# Minibinder mutations at the interface with a universal stress protein

The target was a universal stress protein from a Cyclobacteriaceae bacterium.

Target sequence: MKIMIASDLSENSLLMIEEGVKLARQLNGAVWIIHVVDNTSQYSNLAPGLPKVWNWEEIEQYAIEFLTRETQKYGDVDKEVMVRIGDPKKEIIEQATKLDISYLIIGTHGNTGLSHWVMGSNAEYLIRHATVPVIVVPYKKEAH

Starting binder: MAILDVRDREGRYVPLHFPVPDDEAPLYVIPFRPPKSPEENRRRIERSRRVGELLYEIIQETRR

In silico complex, binder last:
């Protein structure tokens, strides 16, 4: 039994990781935590004269360190952290297939505060093209 | 619990609601693959339903 959890490094995705780890414990399964550094929007949306904001490898390293730190408390579960650079929806499907994932867990209502990116388009793509079962988990509603 | 089959029995795409129609329940999607064994497909659906029920209980406890 292999459970993959897609993380966008948000607090809601960390909560989803905790929930996915608890599920894996009950199923005696292993956990893969995947984050994809999206390199498509900056290249496809760059206008002449706009500076690049980030080095992709630096963002990748930050994500590795962040997820490793935030998940080290789950030492009782067989888990792996994976960070890829590319198109999130395509990388997630490719890795889920390669790893023979039993269940792919993704969140809804991703953080849209910094860009026009719509979480629904990636979720819709994953649902349409995934070769593995997909569980779409609602993000926690914000409280006061 | 909201569980959706992405395609109906005629193989047509079933539109999904976004955001999730039930704020508190996970949404299940089981990919359609032709040709399919009815027995294999039913077994996958049953297992997925059971996993979804476990996850829903976990979410309710974790987010209390």
């Amino acid at each position: 039994m292999k459970i993959m959890i897609a993380s966008d490094l948000s607090e809601n995705s960390l909560l989803m990781i905790e929930e996915g780890v608890k599920l894996a414990r009950q199923l005696n399964g292993a956990v893969w935590i995947i984050h994809v550094v999206d390199n498509t929007s900056q290249y496809s949306n760059l206008a002449p004269g706009l500076p690049k904001v980030w080095n992709w490898e630096e963002i990748e390293q930050y994500a590795i360190e962040f997820l490793t730190r935030e998940t080290q408390k789950y030492g009782d579960v067989d888990k792996e952290v994976m960070v890829r650079i590319g198109d999130p929806k395509k990388e997630i499907i490719e890795q889920a297939t390669k790893l023979d994932i039993s269940y792919l867990i993704i969140g809804t209502h991703g953080n849209t505060g910094l860009s026009h990116w719509v979480m629904g388009s990636n979720a819709e793509y994953l649902i349409r093209h995934a070769t593995v079962p997909v569980i779409v988990v609602p993000y926690k509603k914000e409280a006061h | 619990m909201a569980i959706l089959d992405v395609r109906d029995r005629e193989g047509r795409y079933v539109p999904l609601h976004f955001p999730v129609p039930d704020d508190e329940a996970p949404l299940y999607v089981i990919p359609f693959r032709p040709p399919k064994s009815p027995e294999e497909n039913r077994r996958r659906i049953e297992r997925s339903r059971r996993v979804g029920e476990l996850l829903y209980e976990i979410i309710q406890e974790t987010r209390r």

All structures and effects on binding reported here were computed, not measured.

## The helix and third strand

In trial 1, when the starting binder, the initial reference, took on D23->E/P31->G/L54->H, its predicted engagement was severely impaired. No reliable complex emerged. Binder L54 had rested against target L23 and L27, a nonpolar patch that may suit histidine poorly.

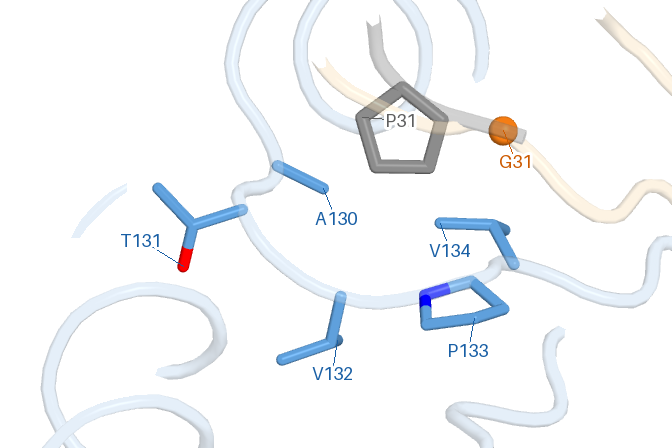
P31->G overlaid on the earlier pose near target P133 and V134, with old side chains gray, new ones orange and target residues blue throughout. Dashes in these pictures mark polar contacts in a single prediction; the text goes by what most predictions agree on, which may be fewer bonds.

Y13->A/L27->W/S48->W/L55->H, placed in the reference in trial 2, shifted predicted binding very unfavorably, leaving the pose uncertain. Binder L55 had contacted target E19, L23 and I135. A polar replacement there, or either bulky tryptophan, could have been responsible.

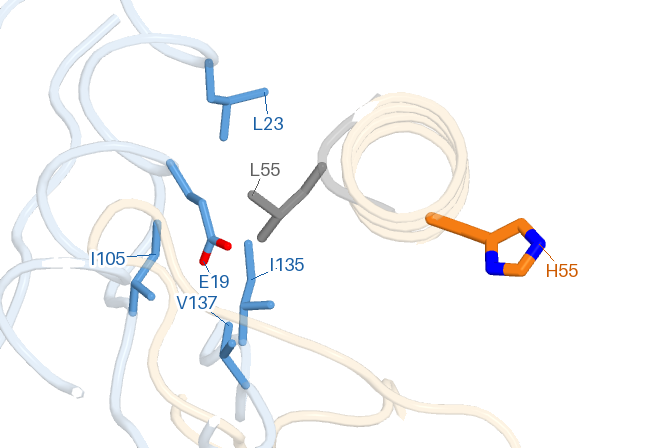
L55->H overlaid on the earlier pose near target E19, L23 and I135.

The expected effect of R44->A/V51->F/R63->M on affinity (trial 3) was strongly detrimental, with no dependable pose. Methionine could not reproduce binder R63's salt bridge to target E19, and phenylalanine may have crowded V51's site against target L23 and Y103.

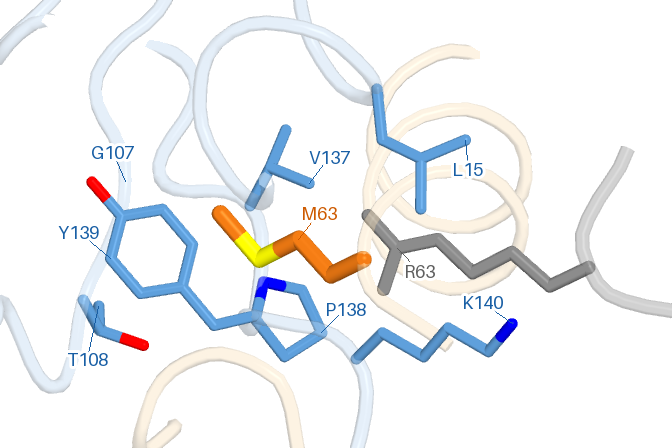
R63->M overlaid on the earlier pose near target L15, P138 and K140.

For L27->M/V51->Q/T62->D/R63->E (trial 4), predicted affinity fell sharply, and the binder could not be placed reliably. Binder T62 and R63 had both adjoined target E19, so two acids there plausibly caused repulsion.

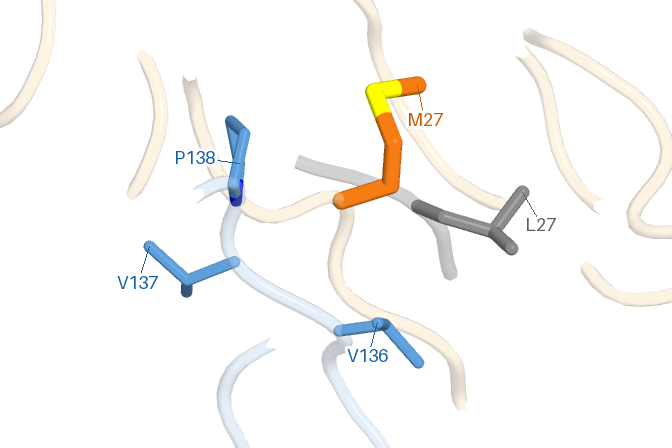
L27->M overlaid on the earlier pose near target V136, V137 and P138.

## The strand edge and its neighbors

When the binder took on R12->E/P15->I/P31->A (trial 5), its predicted engagement was enhanced, and this became the reference. Binder P31 had only grazed target P133. In a shifted pose, A31 lay against target I127 and formed a backbone hydrogen bond with target V134, while binder V29 paired with target V136 and L55 lost its packing. Alanine supplies the backbone NH that proline lacks, which may have allowed strand pairing. Binder positions 12 and 15 made no steady target contact before or after, but indirect contributions remained possible.

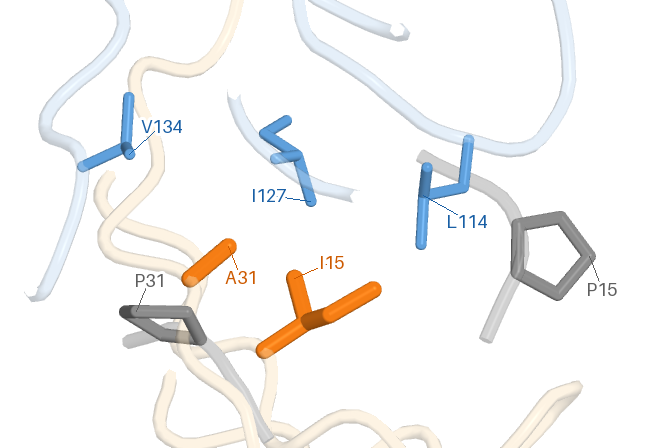
P31->A and P15->I near target L114, I127 and V134, with the old binder overlaid on the new pose.

D22->K/V29->I/I30->N/A31->V, introduced in trial 6, shifted predicted binding unfavorably. Binder position 22 lost its salt bridge to target K140, and positions 29 and 31 lost their backbone pairing. N30 bonded to the backbone of target I127 and V134 instead, apparently without compensating.

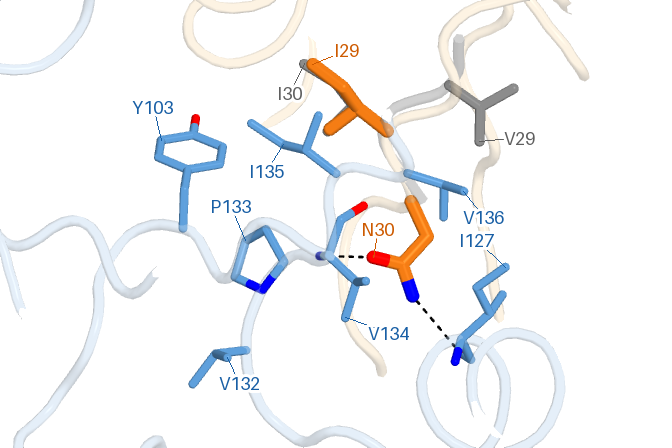
I30->N and V29->I near target I127, V134 and I135.

The expected effect of D8->V/Y13->Q/I30->W/S48->I (trial 7) was detrimental. Binder Q13 traded packing on target I127 and R128 for a hydrogen bond to the former's backbone. W30 lost I30's packing on target Y103 and I135, and I48 could not hydrogen-bond to target Y103 as serine had.

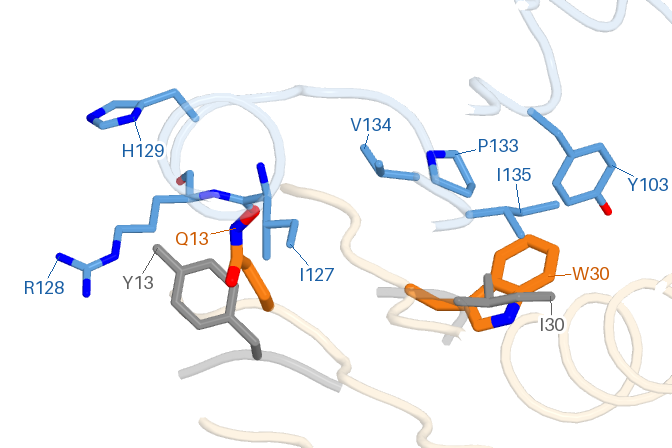
I30->W and Y13->Q near target Y103, I127, R128 and I135.

With P26->W/R44->M/R47->I/I58->L (trial 8), predicted affinity dropped steeply, and no credible pose was found. Binder P26 had packed against target P138, R47 had hydrogen-bonded to target Y103, and I58 had met target E19, K22 and L23. Which change mattered was unresolved.

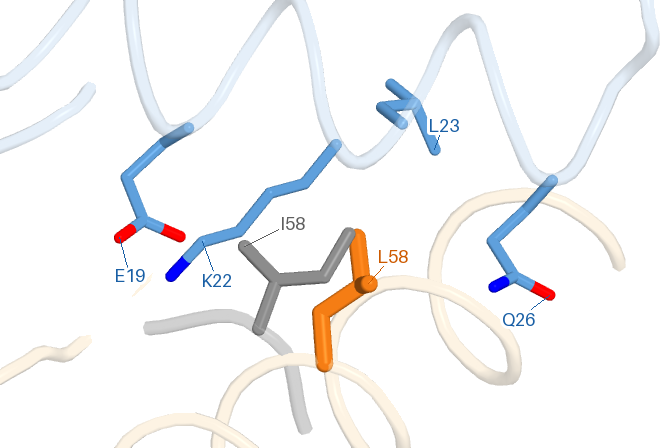
I58->L near target E19, K22, L23 and Q26.

When the binder took on Y13->D/E24->L/E61->L (trial 9), its predicted engagement was impaired. Binder D13 lost tyrosine's contacts with target I127 and R128, and A31 also left target I127, suggesting that this patch preferred nonpolar cover. Binder positions 24 and 61 had been marginal contacts.

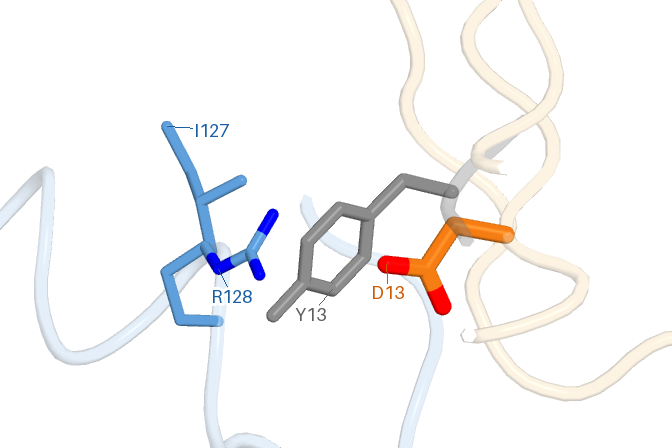
Y13->D near target I127 and R128.

## The loops and adjoining strand

P26->E, placed alone in the reference in trial 10, shifted predicted binding favorably and was carried forward. Binder position 26 exchanged packing on target P138 for a salt bridge to target K141, and binder T62 gained contact with target E18. An acid plausibly suited this lysine-bearing end of the target.

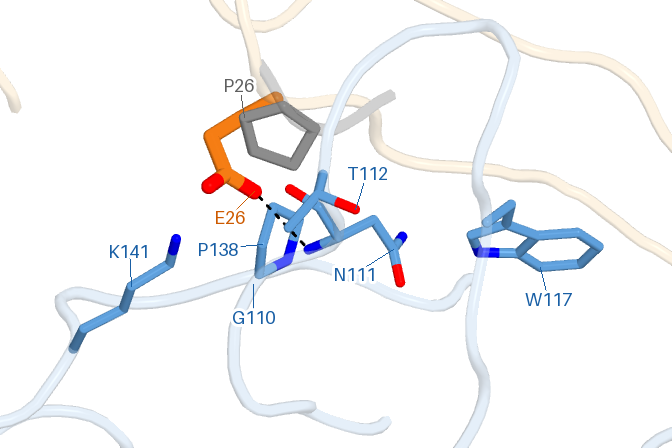
P26->E near target N111, P138 and K141.

The expected effect of R9->E/E26->P/Y28->R/A31->P (trial 11) was strongly detrimental. The pose shifted, and the restored binder prolines lost the salt bridge to target K141 and the backbone bond to target V134. Binder R28 also gave up tyrosine's packing on target V137.

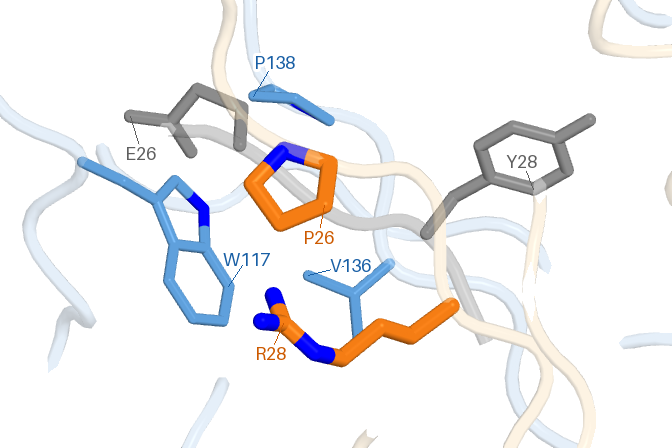
E26->P and Y28->R near target W117, V136 and P138, with the old binder overlaid on the new pose.

For R9->P (trial 12), predicted affinity stayed about level, and the reference was retained. Proline removed a positive charge near target R128, but binder E26 lost its salt bridge and L27 its contact with target L114. These changes may have offset one another, or mattered little.

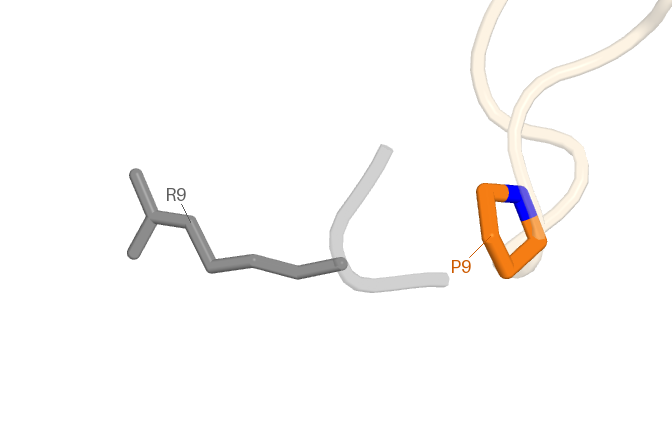
R9->P, with the old binder overlaid on the new pose and no target residue close enough to draw.

## The strand-pairing site and the helix face

When the binder took on A31->L (trial 13), its predicted engagement was impaired. Leucine kept both the packing on target I127 and the bond to target V134, but binder Y13, E26 and T62 each lost a contact. The larger side chain probably disturbed the surrounding fit.

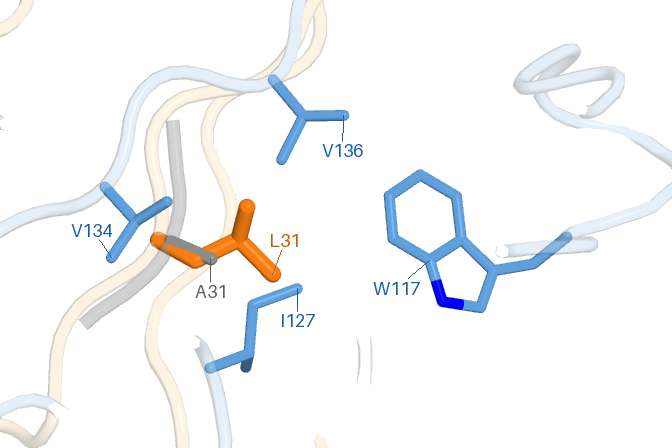
A31->L near target W117, I127 and V134.

E26->R/A31->P/L54->V/L55->A, introduced in trial 14, shifted predicted binding very unfavorably and gave no trustworthy pose. The mutations put a positive charge where the binder had met target K141, removed the backbone NH at position 31 and shortened two nonpolar helix residues.

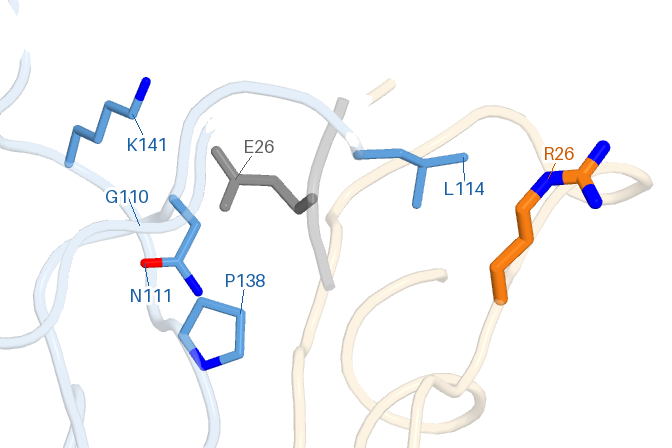
E26->R overlaid on the earlier pose near target N111, P138 and K141.

The expected effect of A31->H/R47->K/S48->P/L55->V (trial 15) was strongly detrimental. In a shifted pose, binder H31 lost the pairing with target V134 and P48 the hydrogen bond to target Y103, although V55 gained packing on target L23 and I135. Histidine's bulk and proline's disruption of the helix were both plausible causes.

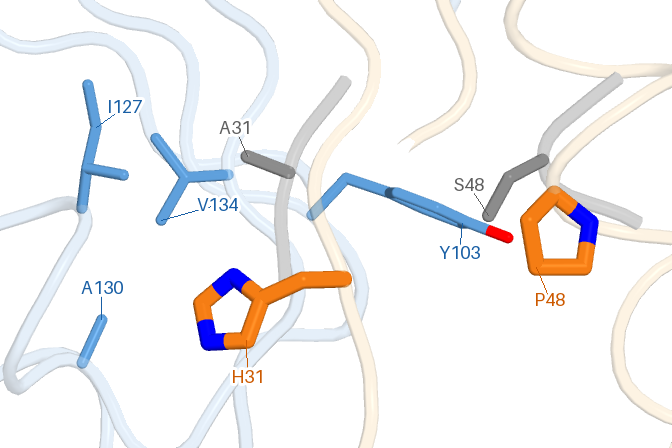
A31->H and S48->P near target Y103, I127 and V134.

With F32->D/L55->K/T62->D (trial 16), predicted affinity fell sharply, without a reliable complex. Binder F32 had covered target P133, and T62 had contacted target E18 and K22 and hydrogen-bonded to target E19. Aspartate was probably ill suited to both the nonpolar site and the acidic one.

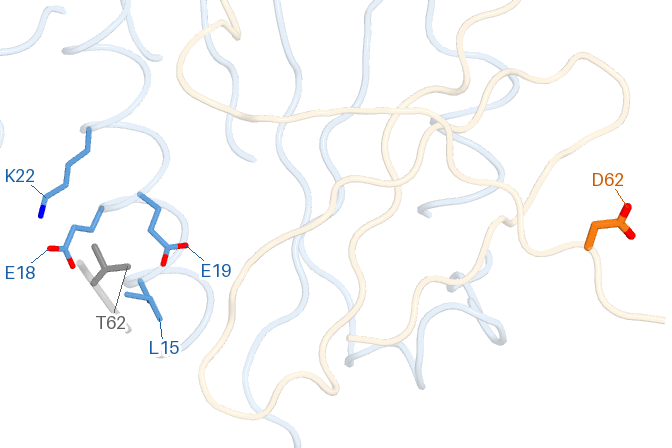
T62->D overlaid on the earlier pose near target E18, E19 and K22.

## The second strand and flanking contacts

When the binder took on Y13->L/H17->V/S48->N/L54->I (trial 17), its predicted engagement was enhanced, making this the reference. Binder V17, replacing a histidine that had only brushed target W117, packed against target L114, and I54 moved from target L27 to target L23 and Q26. L13 kept contact with target I127 but not R128, and N48 preserved the bond to target Y103. Binder D8 gained a salt bridge to target R128, while E26 lost its own. Better nonpolar fit may have helped, but no mutation was isolated.

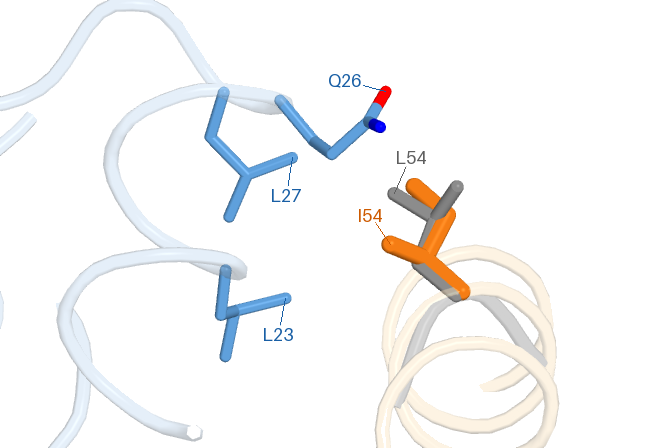
L54->I near target L23, Q26 and L27.

E10->K/L13->V/R33->S, placed in the reference in trial 18, shifted predicted binding unfavorably. The shorter binder V13 no longer reached target I127, and S33 bonded to the backbone of target A130 instead of R128. Binder K10 brought positive charge to a position that had grazed target R128, and the salt bridges of binder D8 and E61 disappeared.

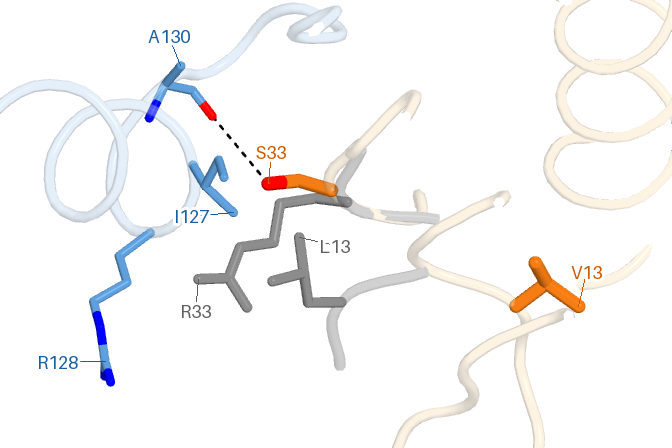
R33->S and L13->V near target I127, R128 and A130.

## What the target wants from a binder

The trial 17 design was the best overall, with predicted binding far better than at the start. It carried R12->E/Y13->L/P15->I/H17->V/P26->E/P31->A/S48->N/L54->I.

Final binder: MAILDVRDREGELVILVFPVPDDEAELYVIAFRPPKSPEENRRRIERNRRVGEILYEIIQETRR

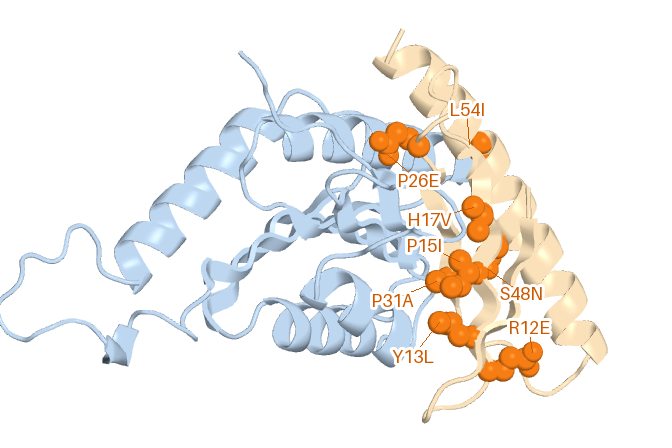
The final complex, with the target pale blue, the binder pale orange and side chains differing from the start as orange spheres.

The predictions favored a binder strand paired with target V134 and V136 through positions 31 and 29, with small alanine at 31. Nonpolar binder residues covered the nearby surface: L13 on target I127, V17 and L27 on target L114, and Y28, I30 and F32 on target V137, I135 and P133. Glutamate was favored over proline at binder position 26, although it finally met the backbone of target N111 rather than a lysine. Binder D8 and R33 engaged target R128.

On the helix, the favored design had aliphatic residues at 51, 54 and 58 around target L23, a small hydrogen-bonding residue at 48 for target Y103, E61 opposite target K22, and T62 and R63 against target E19.

The predictions argued against proline or bulk at binder position 31, short or polar residues at 13, acids at 62 and 63, and polar substitutions on the helix's nonpolar face. Most of these preferences were inferred from combined mutations; only positions 9, 26 and 31 were tested singly.